Designing a nanobody against GrpE

A proline in a target loop lies at the center of this site, touched by both CDR1 and CDR3 of the starting nanobody. The target is the nucleotide exchange factor GrpE from Bacteroidota. Every structure and binding effect described here is predicted by computation, not measured.

The target sequence is: MIAIINQVFEIQQKLQQRGDTIADRNFKRIYHEFETLGYNVIDPAGRDYKETDTDIEATLSGGLSTGMKITRVLKPIIYQADSGLQPLLVQKGIVIAEGEQK

The starting nanobody is: ELQLVESGGGLVQAGGSLTVSCAASGFTGHYITSGWSRQAPGKERELVAGILLSGRAHYADTVKGRFTISRDNAKNTLYLQMNSLKPEDTAMYYCARYFIDSSLGRLATYWGQGTQVTVSG

Predicted structure:
């Protein structure tokens, strides 16, 4: 399941990079189907980066600085809701974080 | 703003029963799971029971067979029925709800303030 989710996410990212919205509704429906199967997929793009975050693994472009934000998401955050007593983090987001100053 | 308020705690003798409840107010958005945890003095908080929106329940081994989690959606209230209570069950009991917060790009967890359960024995 996780590998399938990652491929769907990658395809969506490739289309977005081209400015292509032809399949936006199909992706929305696919993510809804993942949710009904017990998988919640989170795109952390635009989020403030904090070194203490436990749900992502970040590569810092230009090193650690103030005002770091997640600017690229290579793999999404994935939780499995039907895993037990609480949602289980089954994949950390793989991200690139960048400072605001250039 | 979501508020979770636990109630129904108290003093009970070993072997007794008690129901704690958790009323939610201020937010009716989509949450993915809810549950109960507990913390005894000097110990780490431990998960006790969880319930999915489908109604499927999960329990820690230490309470399986004695505790039952349930939910009343019309009252927006979560329950934990505790039977065959032992002194080891003495703890502050907290409820939680788990959400996907798309504006923060993360899983968010809200906890109540807790209700004390004391089992004398």
């Amino acid at each position: 399941m996780i590998a399938i989710i990652n491929q769907v996410f990658e395809i969506q990212q490739k289309l977005q990079q081209r400015g292509d919205t032809i399949a936006d509704r199909n992706f929305k429906r696919i993510y809804h189907e993942f949710e009904t199967l017990g998988y919640n997929v989170i795109d952390p793009a635009g989020r403030d980066y904090k070194e203490t975050d436990t749900d992502i693994e970040a590569t810092l472009s230009g090193g650690l600085s103030t005002g770091m934000k997640i600017t690229r998401v290579l793999k999404p955050i994935i939780y499995q809701a039907d895993s037990g007593l609480q949602p289980l983090l089954v994949q950390k987001g793989i991200v690139i974080a960048e400072g605001e100053q250039k | 703003e979501l508020q979770l308020v636990e109630s129904g705690g108290g003093l009970v003798q070993a072997g007794g029963s008690l129901t704690v409840s958790c009323a939610a107010s201020g937010f009716t958005g989509h949450y993915i799971t809810s549950g109960w945890s507990r913390q005894a003095p000097g110990k780490e908080r431990e998960l006790v029971a969880g319930i999915l929106l489908s109604g499927r329940a999960h329990y820690a081994d230490t309470v399986k067979g004695r505790f039952t989690i349930s939910r009343d959606n019309a009252k927006n209230t979560l329950y934990l029925q505790m039977n065959s209570l032992k002194p080891e069950d003495t703890a502050m009991y907290y409820c939680a709800r788990y959400f996907i917060d798309s504006s923060l790009g993360r899983l968010a967890t809200y906890w109540g303030q807790g209700t004390q359960v004391t089992v004398s024995g």

That proline is the target's Pro87. Mutations are always in the nanobody, and each candidate is built from, and compared with, the working design, meaning the best so far.

What happens when G50I, Y98M and G105A come together? Gly50 grazes target Leu85, Tyr98 hydrogen-bonds to target Gln86 and rests against it and Pro87, and Gly105's backbone hydrogen-bonds to target Arg47. The result is a large predicted loss. No reliable binding arrangement emerges, so contacts cannot show which mutation is responsible.

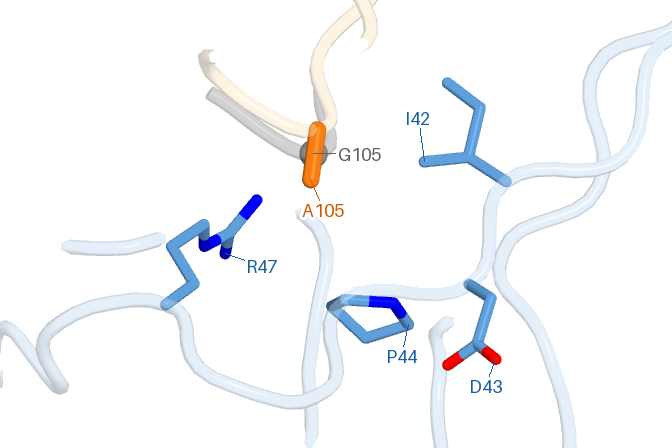
G105A is shown with the old residue in gray, the new side chain in orange, and target residues including Pro44 and Arg47 in blue. These views use one predicted model apiece and draw its polar contacts as dashes; the discussion ignores those that don't recur across predictions.

What does T33F do in CDR1, where threonine only brushes target Ala81 and Pro87? Predicted binding is improved, and this becomes the working design. Phe33 lies against target Leu85, Gln86 and Pro87, probably filling space that threonine leaves open. The binder's His58 gains a hydrogen bond to target Asp82, while its Ile32 loses contact with Pro87.

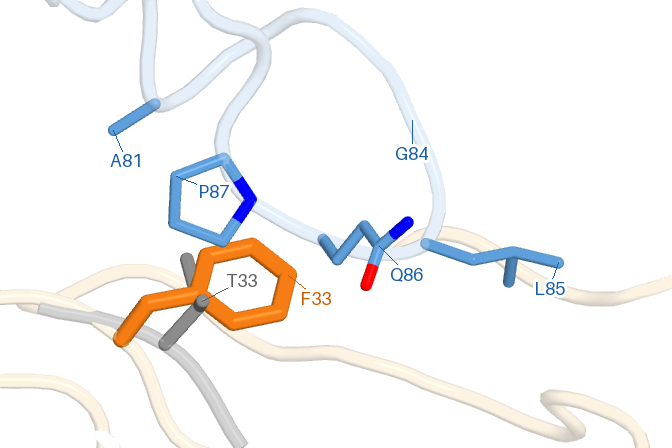
T33F is shown beside target Leu85, Gln86 and Pro87.

How does G105W fare in CDR3, where glycine offers target Arg47 a backbone hydrogen bond? The modelled interaction gets much weaker. Trp105 keeps that bond and adds packing against target Pro44, Gly46 and Arg47, so the contacts alone do not explain the loss. The loop may need glycine's small size or backbone freedom.

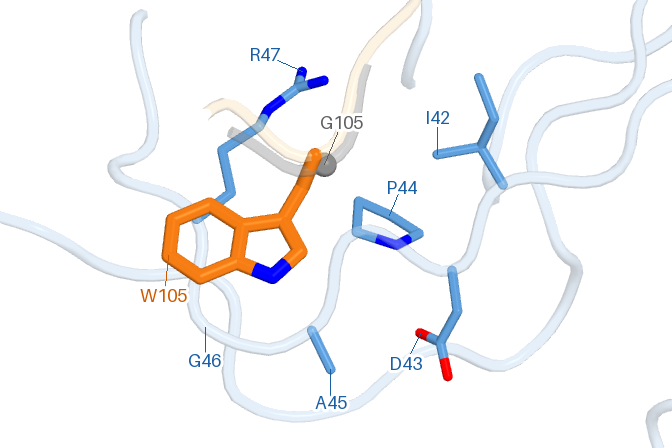
G105W appears with target Pro44, Gly46 and Arg47.

What of Y31T, S54T and F99V, one in each CDR, at positions without lasting target contact? The combination is computed to be favorable, and all three enter the working design. The new residues make no lasting contact either, though the binder's His30 picks up packing against target Glu35, as seen at the start. An effect on loop shape is possible, but no single mutation can be credited.

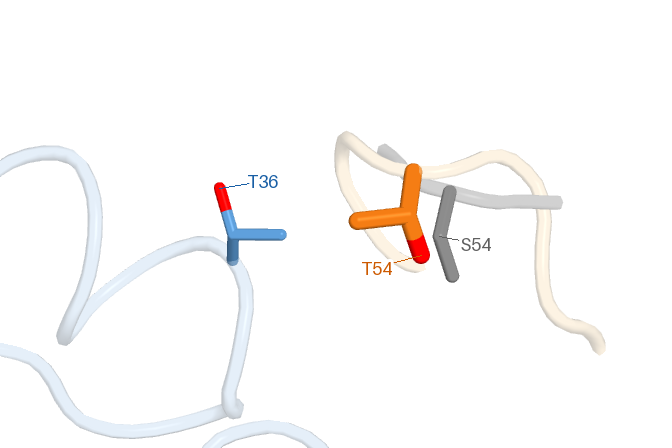
S54T is drawn with target Thr36.

Which way do I32V, R56T and H58R move the prediction? Ile32 touches target Asn40, Arg56 forms a salt bridge with target Asp82, and His58 hydrogen-bonds to that aspartate and touches target Gly84. Predicted binding is reduced. Val32 makes only glancing contacts, Thr56 has no stable partner, Arg58 shifts to target Leu85, and the binder's Leu107 leaves Pro87. Losing the polar grip on Asp82 is a plausible cause.

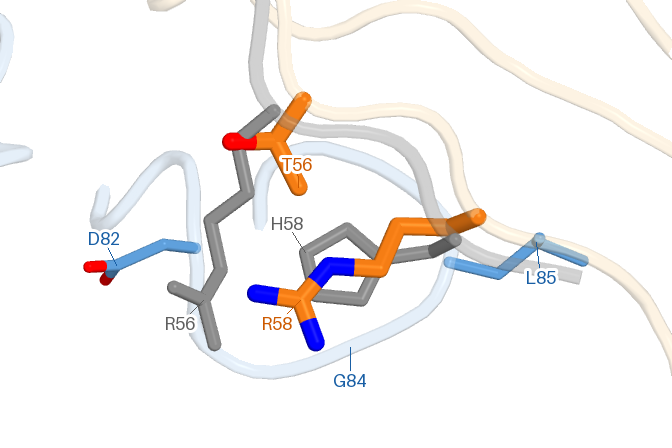
H58R and R56T are shown with target Asp82, Gly84 and Leu85.

How does G105V compare with the glycine whose backbone bonds to target Arg47? This candidate is less likely to bind, by the model. Val105 retains the bond and leans on target Pro44 and Arg47. The penalty is smaller than tryptophan's, consistent with a position that has little room or needs flexibility.

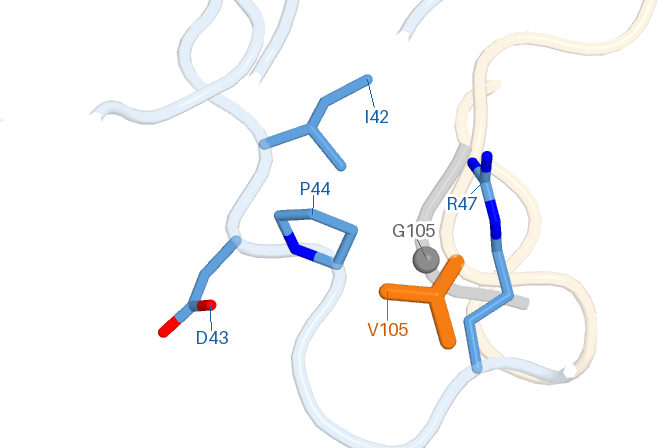
G105V appears beside target Pro44 and Arg47.

Does L53A matter in CDR2, where leucine just reaches target Glu35? Predicted binding is essentially unchanged, and the working design keeps leucine. Ala53 also skims Glu35, while the binder's Ile32 regains target Pro87 and its Tyr98 loses packing against target Gln86. The leucine side chain seems to contribute little.

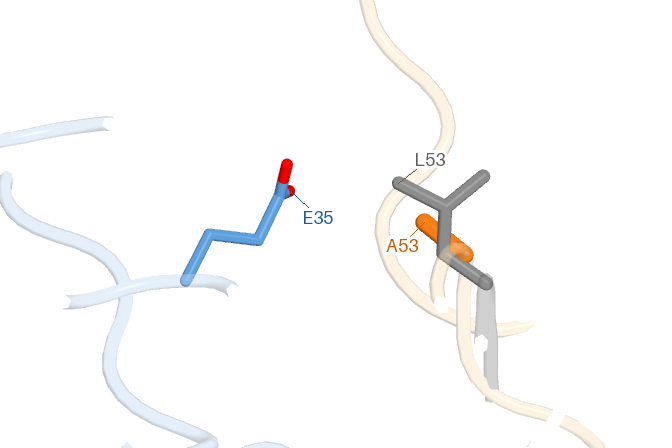
L53A is drawn with target Glu35.

What follows from I32W, which puts a large aromatic ring where isoleucine meets target Asn40? It is computed to be strongly unfavorable. Trp32 settles against target Ala81 and Pro87 instead. The binder's His58 gains contacts with target Ser83, but its Phe33 loses Pro87, and target Asp82 loses Leu52's packing and Arg56's salt bridge from the binder. The ring probably displaces its neighbors.

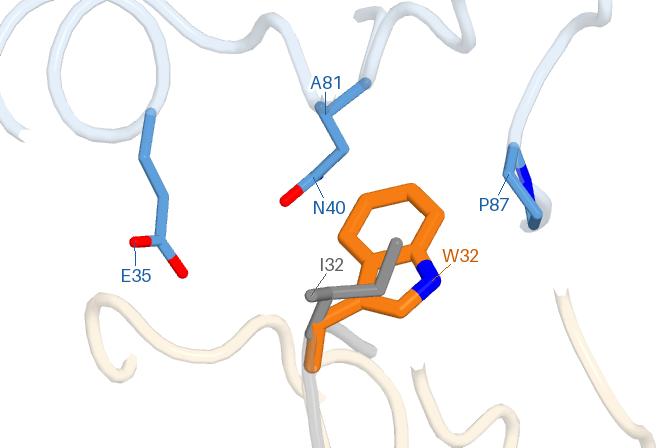
I32W is shown with target Asn40, Ala81 and Pro87.

What does H30K bring, given that histidine already touches and hydrogen-bonds to target Glu35? The modelled interaction stays about as strong, so histidine remains. Lys30 keeps the packing and replaces the hydrogen bond with a salt bridge, apparently an even trade, perhaps because water competes for the charged groups.

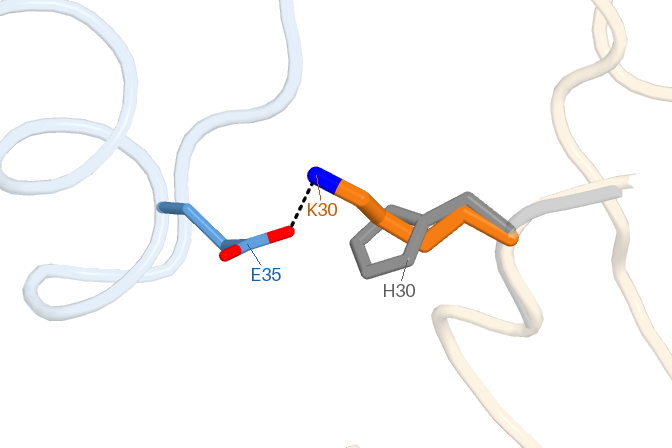
H30K appears with target Glu35.

And if H30K comes with R56Y and L104Q? His30 bonds to target Glu35, Arg56 pairs with target Asp82, and Leu104 grazes target Arg47. Predicted binding is sharply reduced. Lys30 bridges to Glu35, and Gln104 reaches Arg47 and the backbone of target Asp48, but Tyr56 finds no lasting partner. The binder's His58 and Gly105 lose their hydrogen bonds. Since H30K alone is neutral, suspicion falls on the other mutations, especially the removal of the charge facing Asp82.

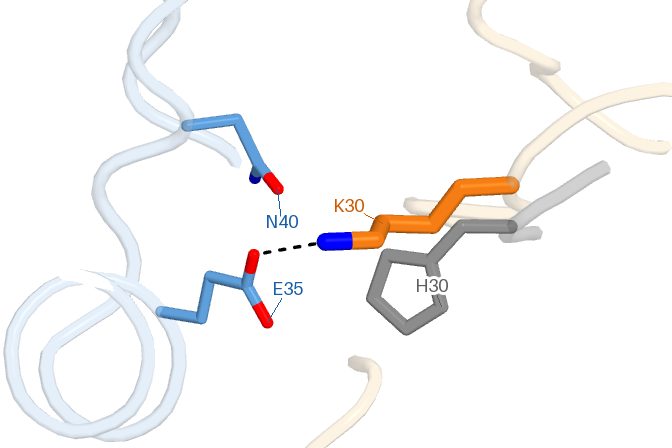
H30K is drawn with target Glu35 and Asn40.

How does H30K fare alongside H58N and G105P, replacing residues that hydrogen-bond to target Glu35, Asp82 and Arg47, respectively? There is a large predicted loss. Lys30 again pairs with Glu35, Asn58 trades Asp82 for the backbone of target Gly84, and Pro105 touches target Pro44 while keeping the Arg47 bond. The binder's Leu107 loses Pro87. A missing Asp82 bond and a stiffer CDR3 could both contribute.

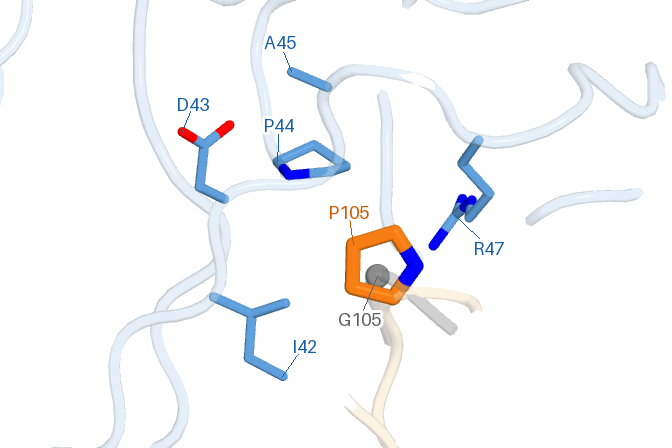
G105P is shown beside target Pro44 and Arg47.

What comes of I32L, L52I and G105A? Ile32 meets target Asn40, Leu52 rests on target Ala81 and Asp82, and Gly105 bonds to target Arg47. The modelled interaction gets weaker. Those contacts all survive and Ala105 adds packing on target Pro44 and Arg47, though the binder's Tyr98 loses target Gln86. A preference for glycine would fit, but this candidate does not isolate it.

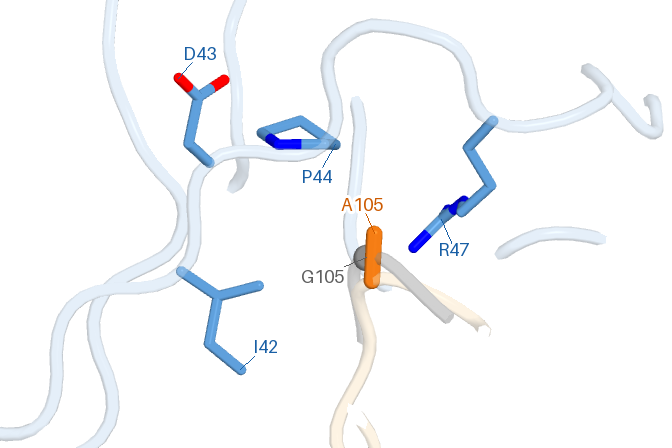
G105A appears with target Pro44 and Arg47.

Where do F33L, R106H and L107E lead? Phe33 covers target Leu85 through Pro87, Arg106 lies against target Arg47 and forms a salt bridge with target Asp53, and Leu107 touches target Tyr79 and Pro87. By the model, this candidate is far less likely to bind. It cannot be placed reliably on the target. Losing a ring and a salt bridge while bringing charge to a nonpolar patch could explain that.

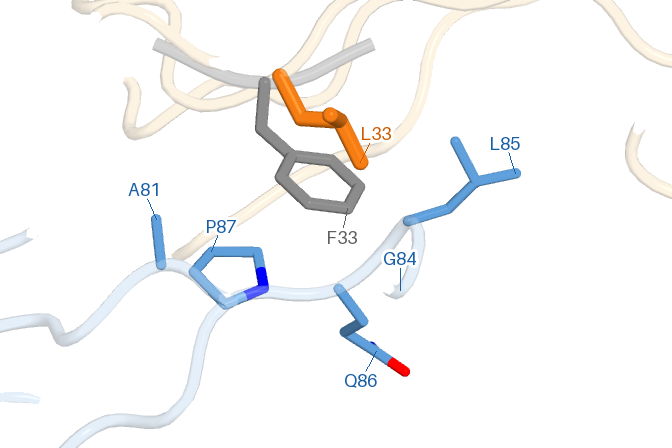
F33L is drawn with target Leu85, Gln86 and Pro87.

What does I32H do, offering a polar ring where isoleucine contacts target Asn40? Predicted binding is greatly reduced. His32 keeps that contact and adds packing and a hydrogen bond to target Glu35, so the contacts give no clear reason. Together with the tryptophan result, this suggests that rings suit the position poorly.

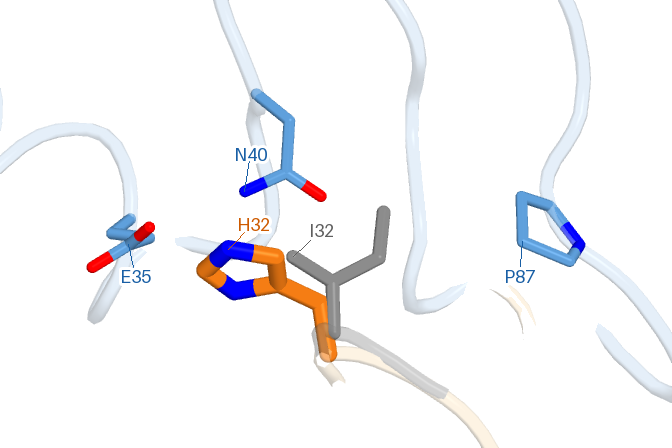
I32H is shown with target Glu35, Asn40 and Pro87.

How do I32L, R56I and G105P behave together, replacing the partners of target Asn40, Asp82 and Arg47? They are computed to be highly unfavorable. The model finds no dependable complex. Isoleucine cannot form arginine's salt bridge and proline restricts the backbone, so either might contribute.

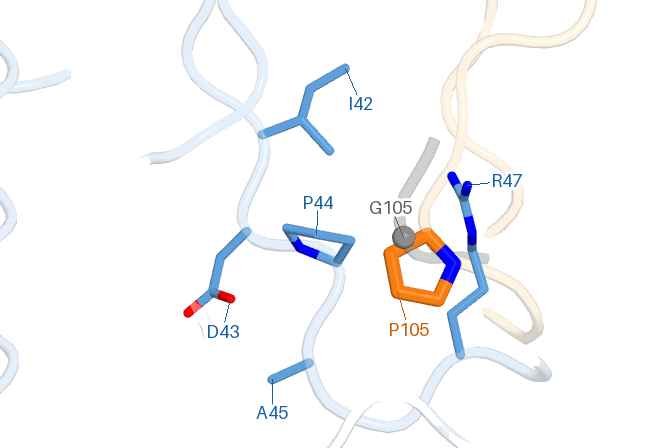
G105P appears with target Ile42, Pro44 and Arg47.

What about L52F, I100Y and G105D? Leu52 touches target Ala81 and Asp82, Ile100 lies on the target's strand residues Asn40 and Ile42, and Gly105 bonds to target Arg47. The predicted loss is large. The binder's placement is uncertain, leaving crowding by the rings and the loss of glycine as untested explanations.

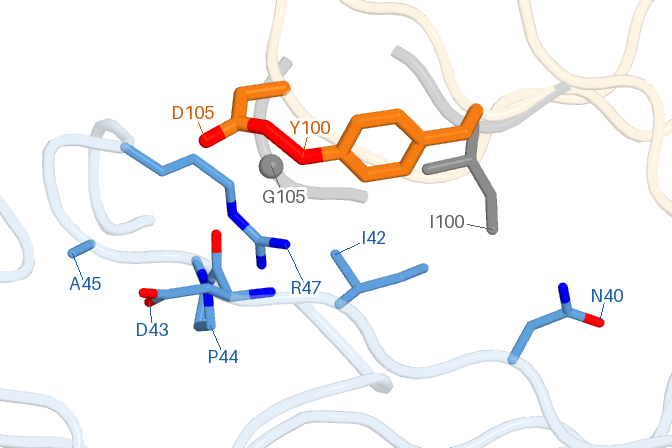
G105D and I100Y, laid onto the earlier design's pose, are shown with target Asn40, Ile42, Pro44 and Arg47.

What is the effect of H30R, Y98I and R106K? His30 bonds to target Glu35, Tyr98 rests on target Gln86 and Pro87, and Arg106 pairs with target Asp53. The modelled interaction becomes far weaker. Arg30 bridges to Glu35, but Ile98 keeps only Pro87 and Lys106 loses the salt bridge. The binder's Phe33 and Leu47 also lose packing on the Gln86 loop. Tyrosine's breadth and arginine's reach may both matter.

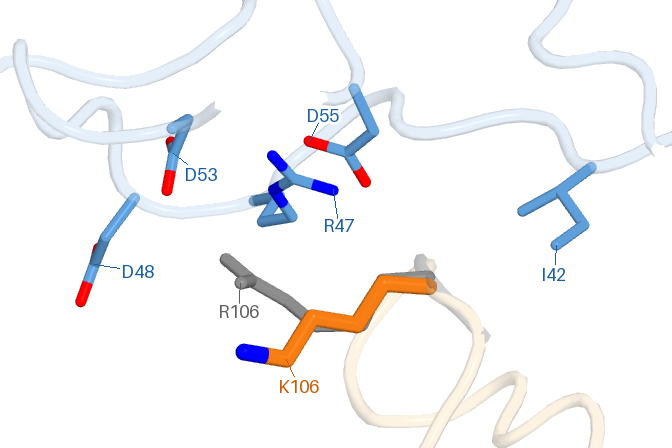
R106K is drawn with target Arg47, Asp53 and Asp55.

The best design overall carries Y31T, T33F, S54T and F99V. It has a confidently modelled interface and a large predicted gain over the start.

Its sequence is: ELQLVESGGGLVQAGGSLTVSCAASGFTGHTIFSGWSRQAPGKERELVAGILLTGRAHYADTVKGRFTISRDNAKNTLYLQMNSLKPEDTAMYYCARYVIDSSLGRLATYWGQGTQVTVSG

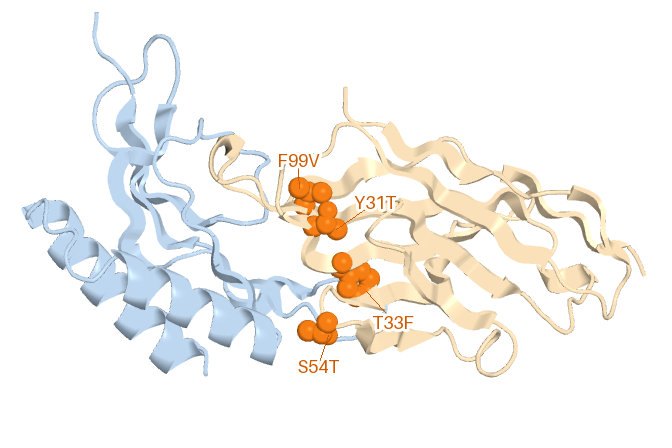
The whole final complex shows the target in pale blue and the binder in pale orange, with side chains that differ from the start as orange spheres.

What, then, does this target want? The predictions favor aromatic and nonpolar cover for its Leu85 to Pro87 loop, supplied by the binder's Phe33, Tyr98, Leu107 and framework Leu47. Of these, only Phe33 is supported by a single mutation. Nearby, the binder's aliphatic Ile32 and Ile100 meet target Asn40, and its Leu52 meets target Ala81 and Asp82.

Around that patch, the predictions favor partners for the target's acidic residues: binder Arg56 and His58 for Asp82, binder Arg106 for Asp53, and histidine or lysine at binder position 30 for Glu35. The case for the Asp82 and Asp53 partners rests on combined mutations. The predictions also favor keeping glycine at binder position 105, with its backbone bonded to target Arg47, and avoiding tryptophan or histidine at binder position 32. At both positions, a replacement can make new contacts and still reduce predicted binding.